Reading a modelled interface: a binder for a quinone methyltransferase

The target is 2-heptaprenyl-1,4-naphthoquinone methyltransferase from Eubacteriales, and the chain shown may be one domain of it. Enzymes of this family add a methyl group during the making of menaquinone, or vitamin K2. Both the structures and the verdicts on binding below come from computation, not from experiment.

Target sequence: MIFNIVNHLVKGSTDNIPLSDDSIDIVLASLILHEVQPLSRTMRQINRVLKENGQLLCLEYEKSEGAMDGPPLHIRVPSSVMEQELEKAGLNVTQKVFFRDNLYVITAKK

The site is largely a nonpolar surface built from β-strands. One stretch runs from the target's Ile5 to Lys11, another from Asp25 to Ser30, and further strands supply Leu57, Leu59, Val97, Phe99 and Val105. Polar and charged groups such as Gln55, Gln95 and Arg100 are scattered among them.

The binder is a 74-residue miniprotein with two strands and three helices.

Starting design: NGYAYFLPAKNASAKDLAKLIKSKPFGLIVFGKEPKKLSKEEKEKLFKEFVEKLKKAESKEEALLVIAEYILKL

Its first strand, around Tyr3 to Leu7, pairs with the target through backbone hydrogen bonds, as does its second, around Leu28 to Phe31. Helix 2 sets Leu54 against the target's Val97, Phe99 and Val105, while helix 3 brings Tyr70 to Gln55 and Leu57. This is the first working design, against which the first mutant is compared.

The first mutant combines Leu7Arg and Val30Leu, one swap in each strand. Leu7 touches the target's His8 and shares a backbone hydrogen bond with Asn7; Val30 sits against Ile24 and Val27. The mutant scores above the starting design and becomes the working design. Arg7 now only grazes the target's Val6, whereas Leu30 keeps both of its neighbors. A larger nonpolar side chain at position 30 may cover them better, but the two swaps are not separated here.

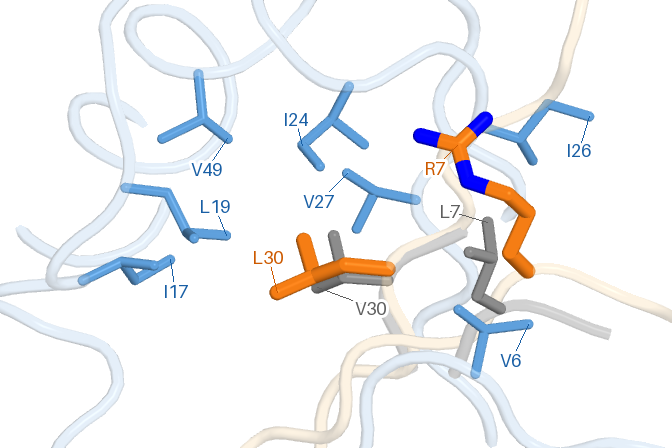
Close-up of Leu7Arg and Val30Leu, with the old side chains gray, the new ones orange and the target's Val6, Ile17, Leu19, Ile24, Ile26, Val27 and Val49 blue. Throughout, dashed lines are the polar contacts of just the one model drawn; the description keeps to bonds found in a majority of the models.

Next comes Ser59Asp, in the loop before helix 3, where Ser59 has no lasting contact with the target. This single swap is predicted to diminish binding greatly, so the working design stays as it is. Asp59 makes no steady contact either, and the binder sits differently on the target. The contacts don't show why.

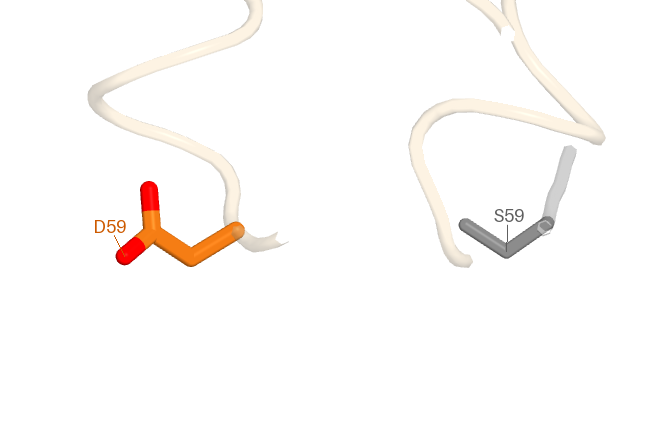
Close-up of Ser59Asp, with the old binder laid onto the new pose and no target residue close enough to be drawn.

Another mutant carries Leu54Ile, Lys60Arg and Tyr70Phe. Leu54 rests on the target's Val97, Phe99 and Val105; Lys60 skims several residues, including Leu31, Leu59 and Asp69; Tyr70 hydrogen-bonds to Gln55 and covers Leu57. Predicted binding is essentially unchanged, and the swaps are not kept. Ile54 holds all three of Leu54's contacts, Arg60 settles on Leu31, and Phe70 keeps Leu57 but, lacking a hydroxyl, loses the hydrogen bond. Any separate gains and losses could be hidden in the sum.

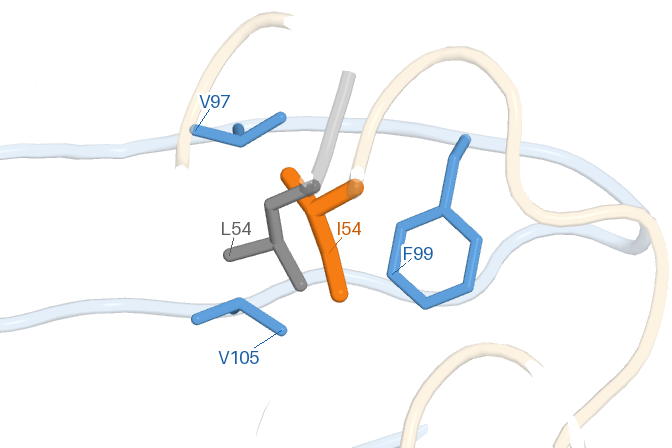
Close-up of Leu54Ile beside the target's Val97, Phe99 and Val105.

Lys60Leu is tried alone on helix 3, where Lys60 has only those loose contacts around the target's Leu31 and Leu59. The mutant is predicted to boost binding, and Leu60 is carried forward. It now presses against both leucines. A nonpolar side chain probably suits these neighbors better than a charged one.

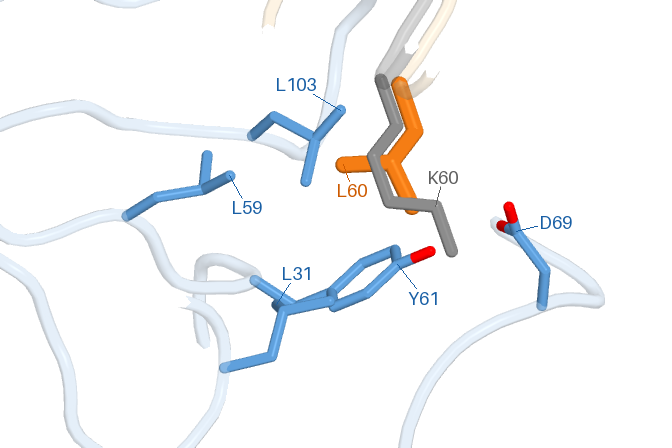
Close-up of Lys60Leu beside the target's Leu31, Leu59, Tyr61, Asp69 and Leu103.

The following mutant joins Gly32Lys, Ser59Asp and Leu60Ile. Gly32, at the end of strand 2, brushes the target's Asp25; Ser59 brushes Arg100; Leu60 covers Leu31 and Leu59. It scores about level with the working design, which stays in place. Lys32 is still only near Asp25, Asp59 grazes Phe99 and Asp101, and Ile60 trades Leu31 for Leu103 while keeping Leu59. Asp59 is thus tolerated in this company, though the contacts don't explain the contrast with its trial alone.

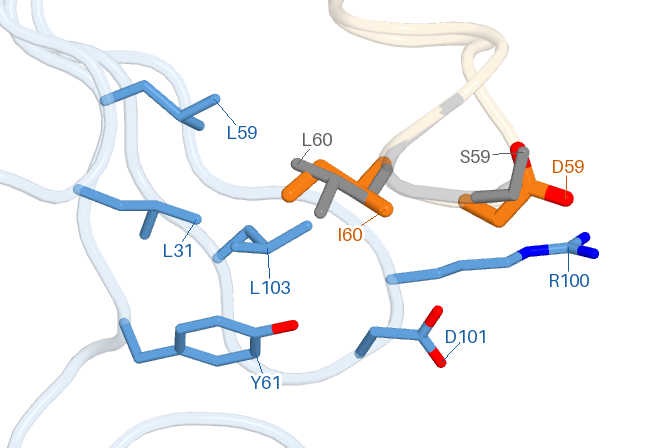
Close-up of Leu60Ile and Ser59Asp beside the target's Leu31, Leu59, Tyr61, Arg100, Asp101 and Leu103.

Ile21Thr, Ile29Gly and Ala57Glu are now made together. Ile21 in helix 1 and Ile29 in strand 2 both lie on the target's Leu28, with Ile29 also pairing to it by backbone; Ala57, before helix 3, sits on Phe99. The combination is predicted to destabilize the complex, and none of it is kept. Thr21 and Gly29 have no steady contact, Glu57 just reaches Arg100, and the pose differs. Losing nonpolar cover is a likely factor, but which swap matters most is unknown.

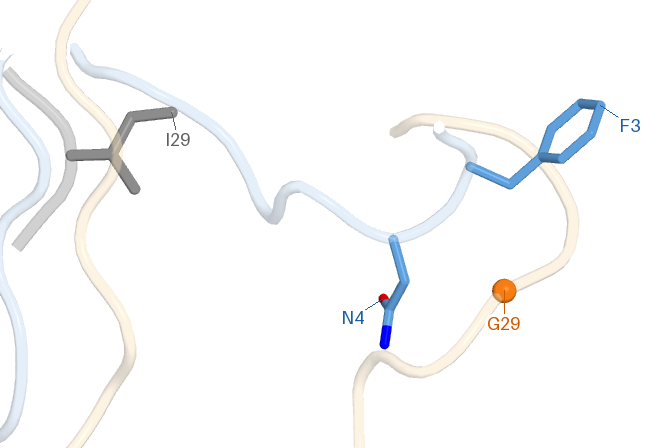
Close-up of Ile29Gly, with the old binder laid onto the new pose, beside the target's Phe3 and Asn4.

Leu54Phe tests the helix 2 position by itself, starting from Leu54's contacts with the target's Val97, Phe99 and Val105. Predicted binding is sharply reduced, and Leu54 stays. Phe54 keeps all three contacts and adds Leu59, so a count of neighbors would mislead here. Meanwhile the binder's Leu60 loses Leu59, and Tyr70 no longer rests on Gln55. The larger ring may crowd this part of the interface.

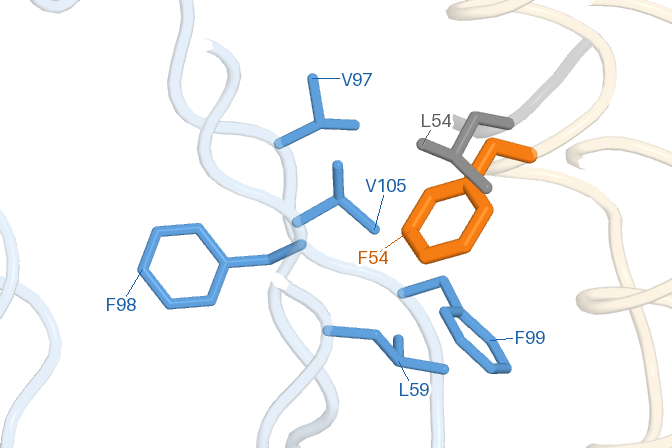
Close-up of Leu54Phe beside the target's Leu59, Val97, Phe98, Phe99 and Val105.

Asn1Met and Gly32Lys form the next pair. The side chain of Asn1 hydrogen-bonds to the backbone of the target's Glu35 and the residue rests on Ile32; Gly32 again lies near Asp25. Predicted binding is unchanged, give or take, and the working design stands. Met1 makes only light contact, from Gly12 to Thr14 and at Val36, and Lys32 hovers near Ser23 and Asp25. The lost hydrogen bond has no visible cost in this pairing.

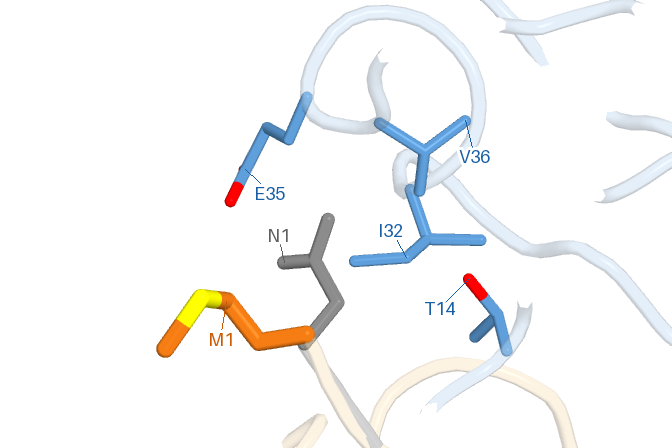
Close-up of Asn1Met beside the target's Thr14, Ile32, Glu35 and Val36.

A mutant with Ile29Val, Leu54His and Tyr70Gln changes three contact positions: Ile29 on the target's Leu28, Leu54 on Val97, Phe99 and Val105, and Tyr70 on Gln55 and Leu57. It scores far below the working design and is dropped. Val29 keeps the backbone pairing but not the side-chain contact, His54 loses Phe99, and Gln70 turns up against Ile26 instead. Polar side chains at 54 and 70 may suit their nonpolar neighbors poorly, though the blame cannot be divided.

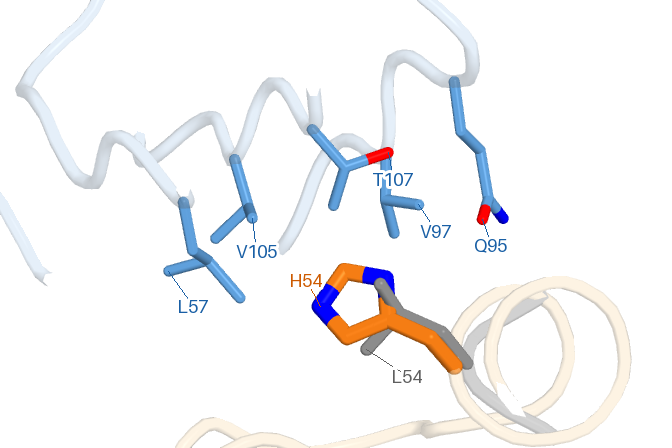
Close-up of Leu54His, with the old binder laid onto the new pose, beside the target's Leu57, Gln95, Val97, Val105 and Thr107.

Lys24Gln is a single swap in the loop after helix 1, where Lys24 has no steady contact with the target. The mutant is predicted to bind about as well as the working design and is not adopted. Gln24 finds no steady partner either, which fits the flat result.

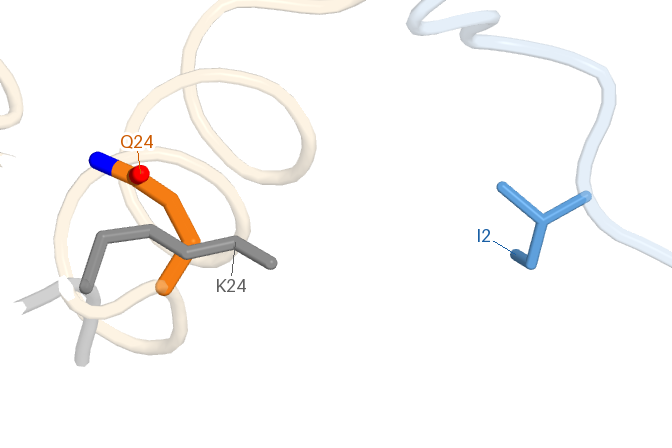
Close-up of Lys24Gln beside the target's Ile2.

Asn1Ser, Leu54Asp and Ile71Val come together next. Asn1 holds the target's Glu35 backbone and Ile32, Leu54 sits in its usual nonpolar group, and Ile71 on helix 3 covers Ile26 and Leu57. The mutant is predicted to weaken the complex severely, and the working design is retained. Ser1 and Val71 have only faint contacts, and Asp54 keeps Phe99 alone. A salt bridge forms between the binder's Glu58 and the target's Arg100, without rescuing the prediction. A charge among nonpolar residues is a plausible problem, but not an isolated one.

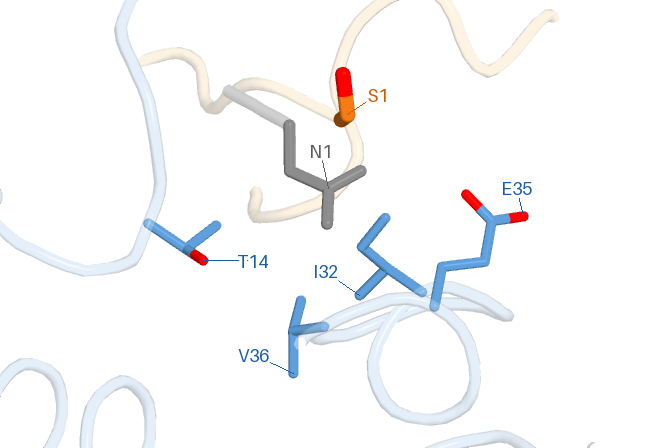
Close-up of Asn1Ser beside the target's Thr14, Ile32, Glu35 and Val36.

Arg7Val, Ile21Val and Leu30Arg revisit both strands and helix 1. In the working design Arg7 rests on the target's Asn7, Ile21 on Leu28, and Leu30 on Ile24 and Val27. Scores barely move, and the swaps are not carried forward. Val7 grazes Asn4 and Ile5, Val21 keeps Leu28, and Arg30 lies loosely by Ser23, Ile24 and Asp25. The pose shifts, which may let the binder absorb the changes.

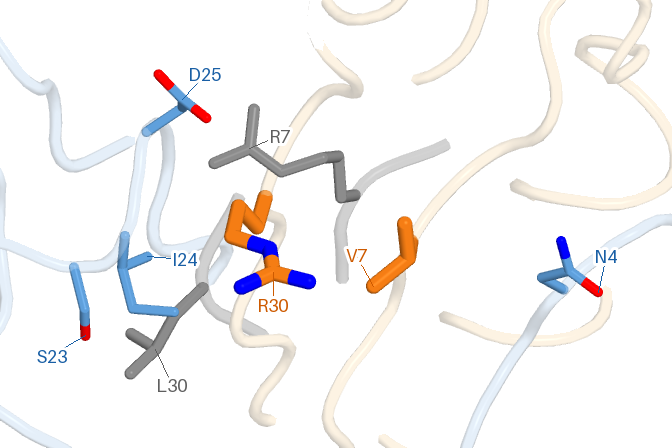
Close-up of Leu30Arg and Arg7Val, with the old binder laid onto the new pose, beside the target's Asn4, Ser23, Ile24 and Asp25.

With Ala12Leu, Leu20Tyr and Lys55Gln, the changes fall near the target's first strand and at Val97. Ala12 touches Ile5, Leu20 touches Ile2 and Ile5, and Lys55 lies along Val97. Predicted binding is again unchanged, so the working design remains. Leu12 and Gln55 keep their partners, while Tyr20 exchanges Ile2 for Val6. Largely preserved contacts are consistent with that result.

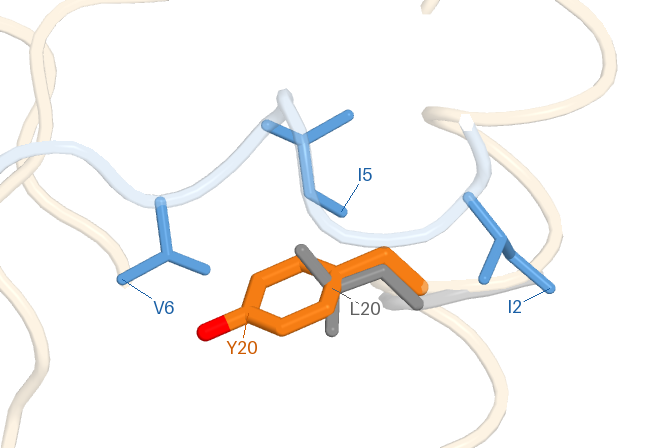
Close-up of Leu20Tyr beside the target's Ile2, Ile5 and Val6.

Asp16Arg, Leu54Asp and Tyr70Met make up another triple. Asp16 in helix 1 lies against the target's Ile5, Leu54 against Val97, Phe99 and Val105, and Tyr70 against Gln55 and Leu57. Predicted binding falls steeply, and the working design is kept. Arg16 grazes Asn7, Asp54 again retains only Phe99, and Met70 has no steady contact. Burying a charge at 54 may contribute, as may losing the tyrosine.

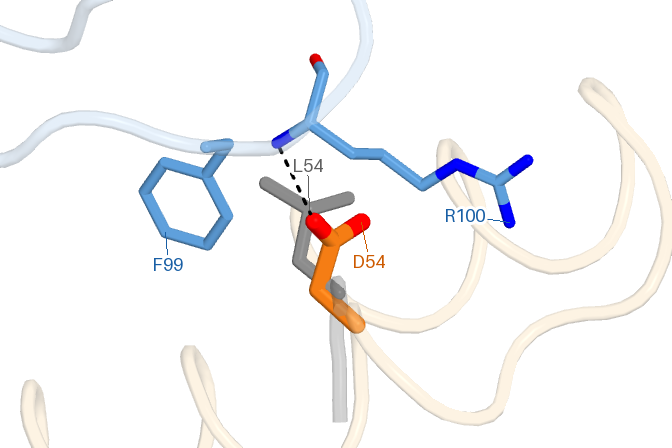
Close-up of Leu54Asp, with the old binder laid onto the new pose, beside the target's Phe99 and Arg100.

Lys24Gln returns, now with Phe47Tyr and Leu60Ile. Lys24 is free of the target, Phe47 in helix 2 lies on Gln95 and Thr107, and Leu60 covers Leu31 and Leu59. This mutant scores above the working design and replaces it, with all three swaps carried forward. Gln24 now meets the target's Leu9, Tyr47 brushes Gln55, Gln95 and Lys109, and Ile60 touches Leu31, Leu59 and Leu103. The added nonpolar contact at 60 may help, but the gain belongs to the group.

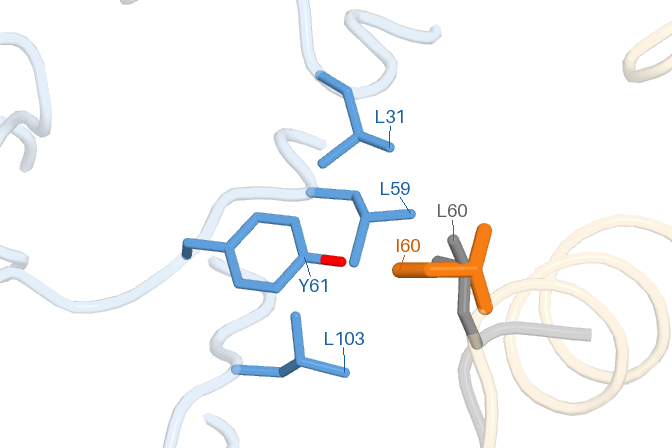
Close-up of Leu60Ile beside the target's Leu31, Leu59, Tyr61 and Leu103.

Leu28Phe and Leu54Tyr put aromatic rings into strand 2 and helix 2. Leu28 lies against the target's Thr14, Ala29 and Ile46; Leu54 has its familiar three partners. The pair is predicted to destabilize the complex strongly, and neither swap is kept. Phe28 makes only glancing contacts, while Tyr54 keeps its partners, adds Phe98 and hydrogen-bonds to the backbone of Leu103. Bulk may again be the difficulty, though the swaps are not separated.

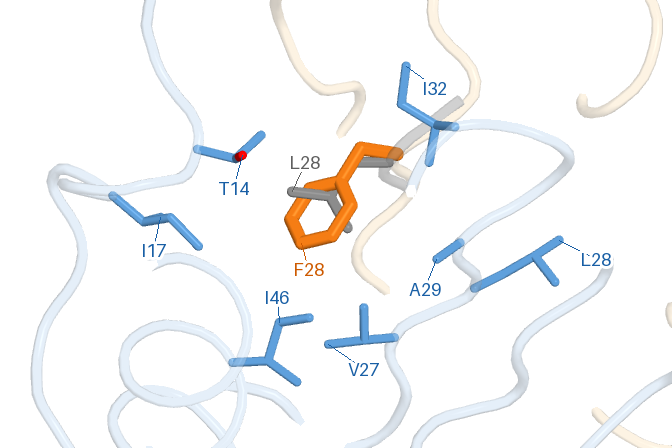
Close-up of Leu28Phe beside the target's Thr14, Ile17, Val27, Leu28, Ala29, Ile32 and Ile46.

The best design overall is therefore the one with Arg7, Gln24, Leu30, Tyr47 and Ile60, and it scores far above the starting design.

Final design: NGYAYFRPAKNASAKDLAKLIKSQPFGLILFGKEPKKLSKEEKEKLYKEFVEKLKKAESIEEALLVIAEYILKL

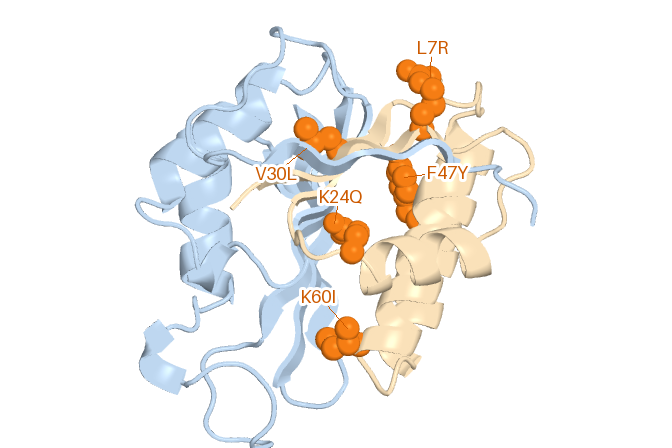
The whole final complex, with the target pale blue, the binder pale orange and the side chains that differ from the start shown as orange spheres.

Taken together, the predictions favor a binder that pairs its two strands with the target's edges and covers the nonpolar surface with side chains of the right size. Position 54 carries much of the interface, facing Val97, Phe99 and Val105. Leucine serves well there, and isoleucine is tolerated in a mixed mutant. Phenylalanine alone is costly, while tyrosine, histidine and aspartate appear only in combinations that do badly.

Position 60 wants an aliphatic side chain against Leu31 and Leu59: leucine improves on lysine by itself, and isoleucine works in company. At 70, tyrosine offers both a hydrogen bond to Gln55 and cover for Leu57. Phenylalanine is tolerated in a group, whereas glutamine and methionine occur only in poor mutants that also alter 54. Leu28, Ile29 and Ile21 are best kept nonpolar and close to their present size, since valine at 21 is tolerated, but the evidence at all three comes from combined swaps.

Other positions are more forgiving or less clear. Positions 7 and 30 accept quite different side chains when changed together, and glutamine at 24 is neutral alone. Aspartate at 59 calls for caution, being harmful alone yet tolerated in one combination. The main things to avoid are charge or extra bulk at 54 and the loss of nonpolar cover over Leu28, and a new contact should not be taken as proof of a better fit.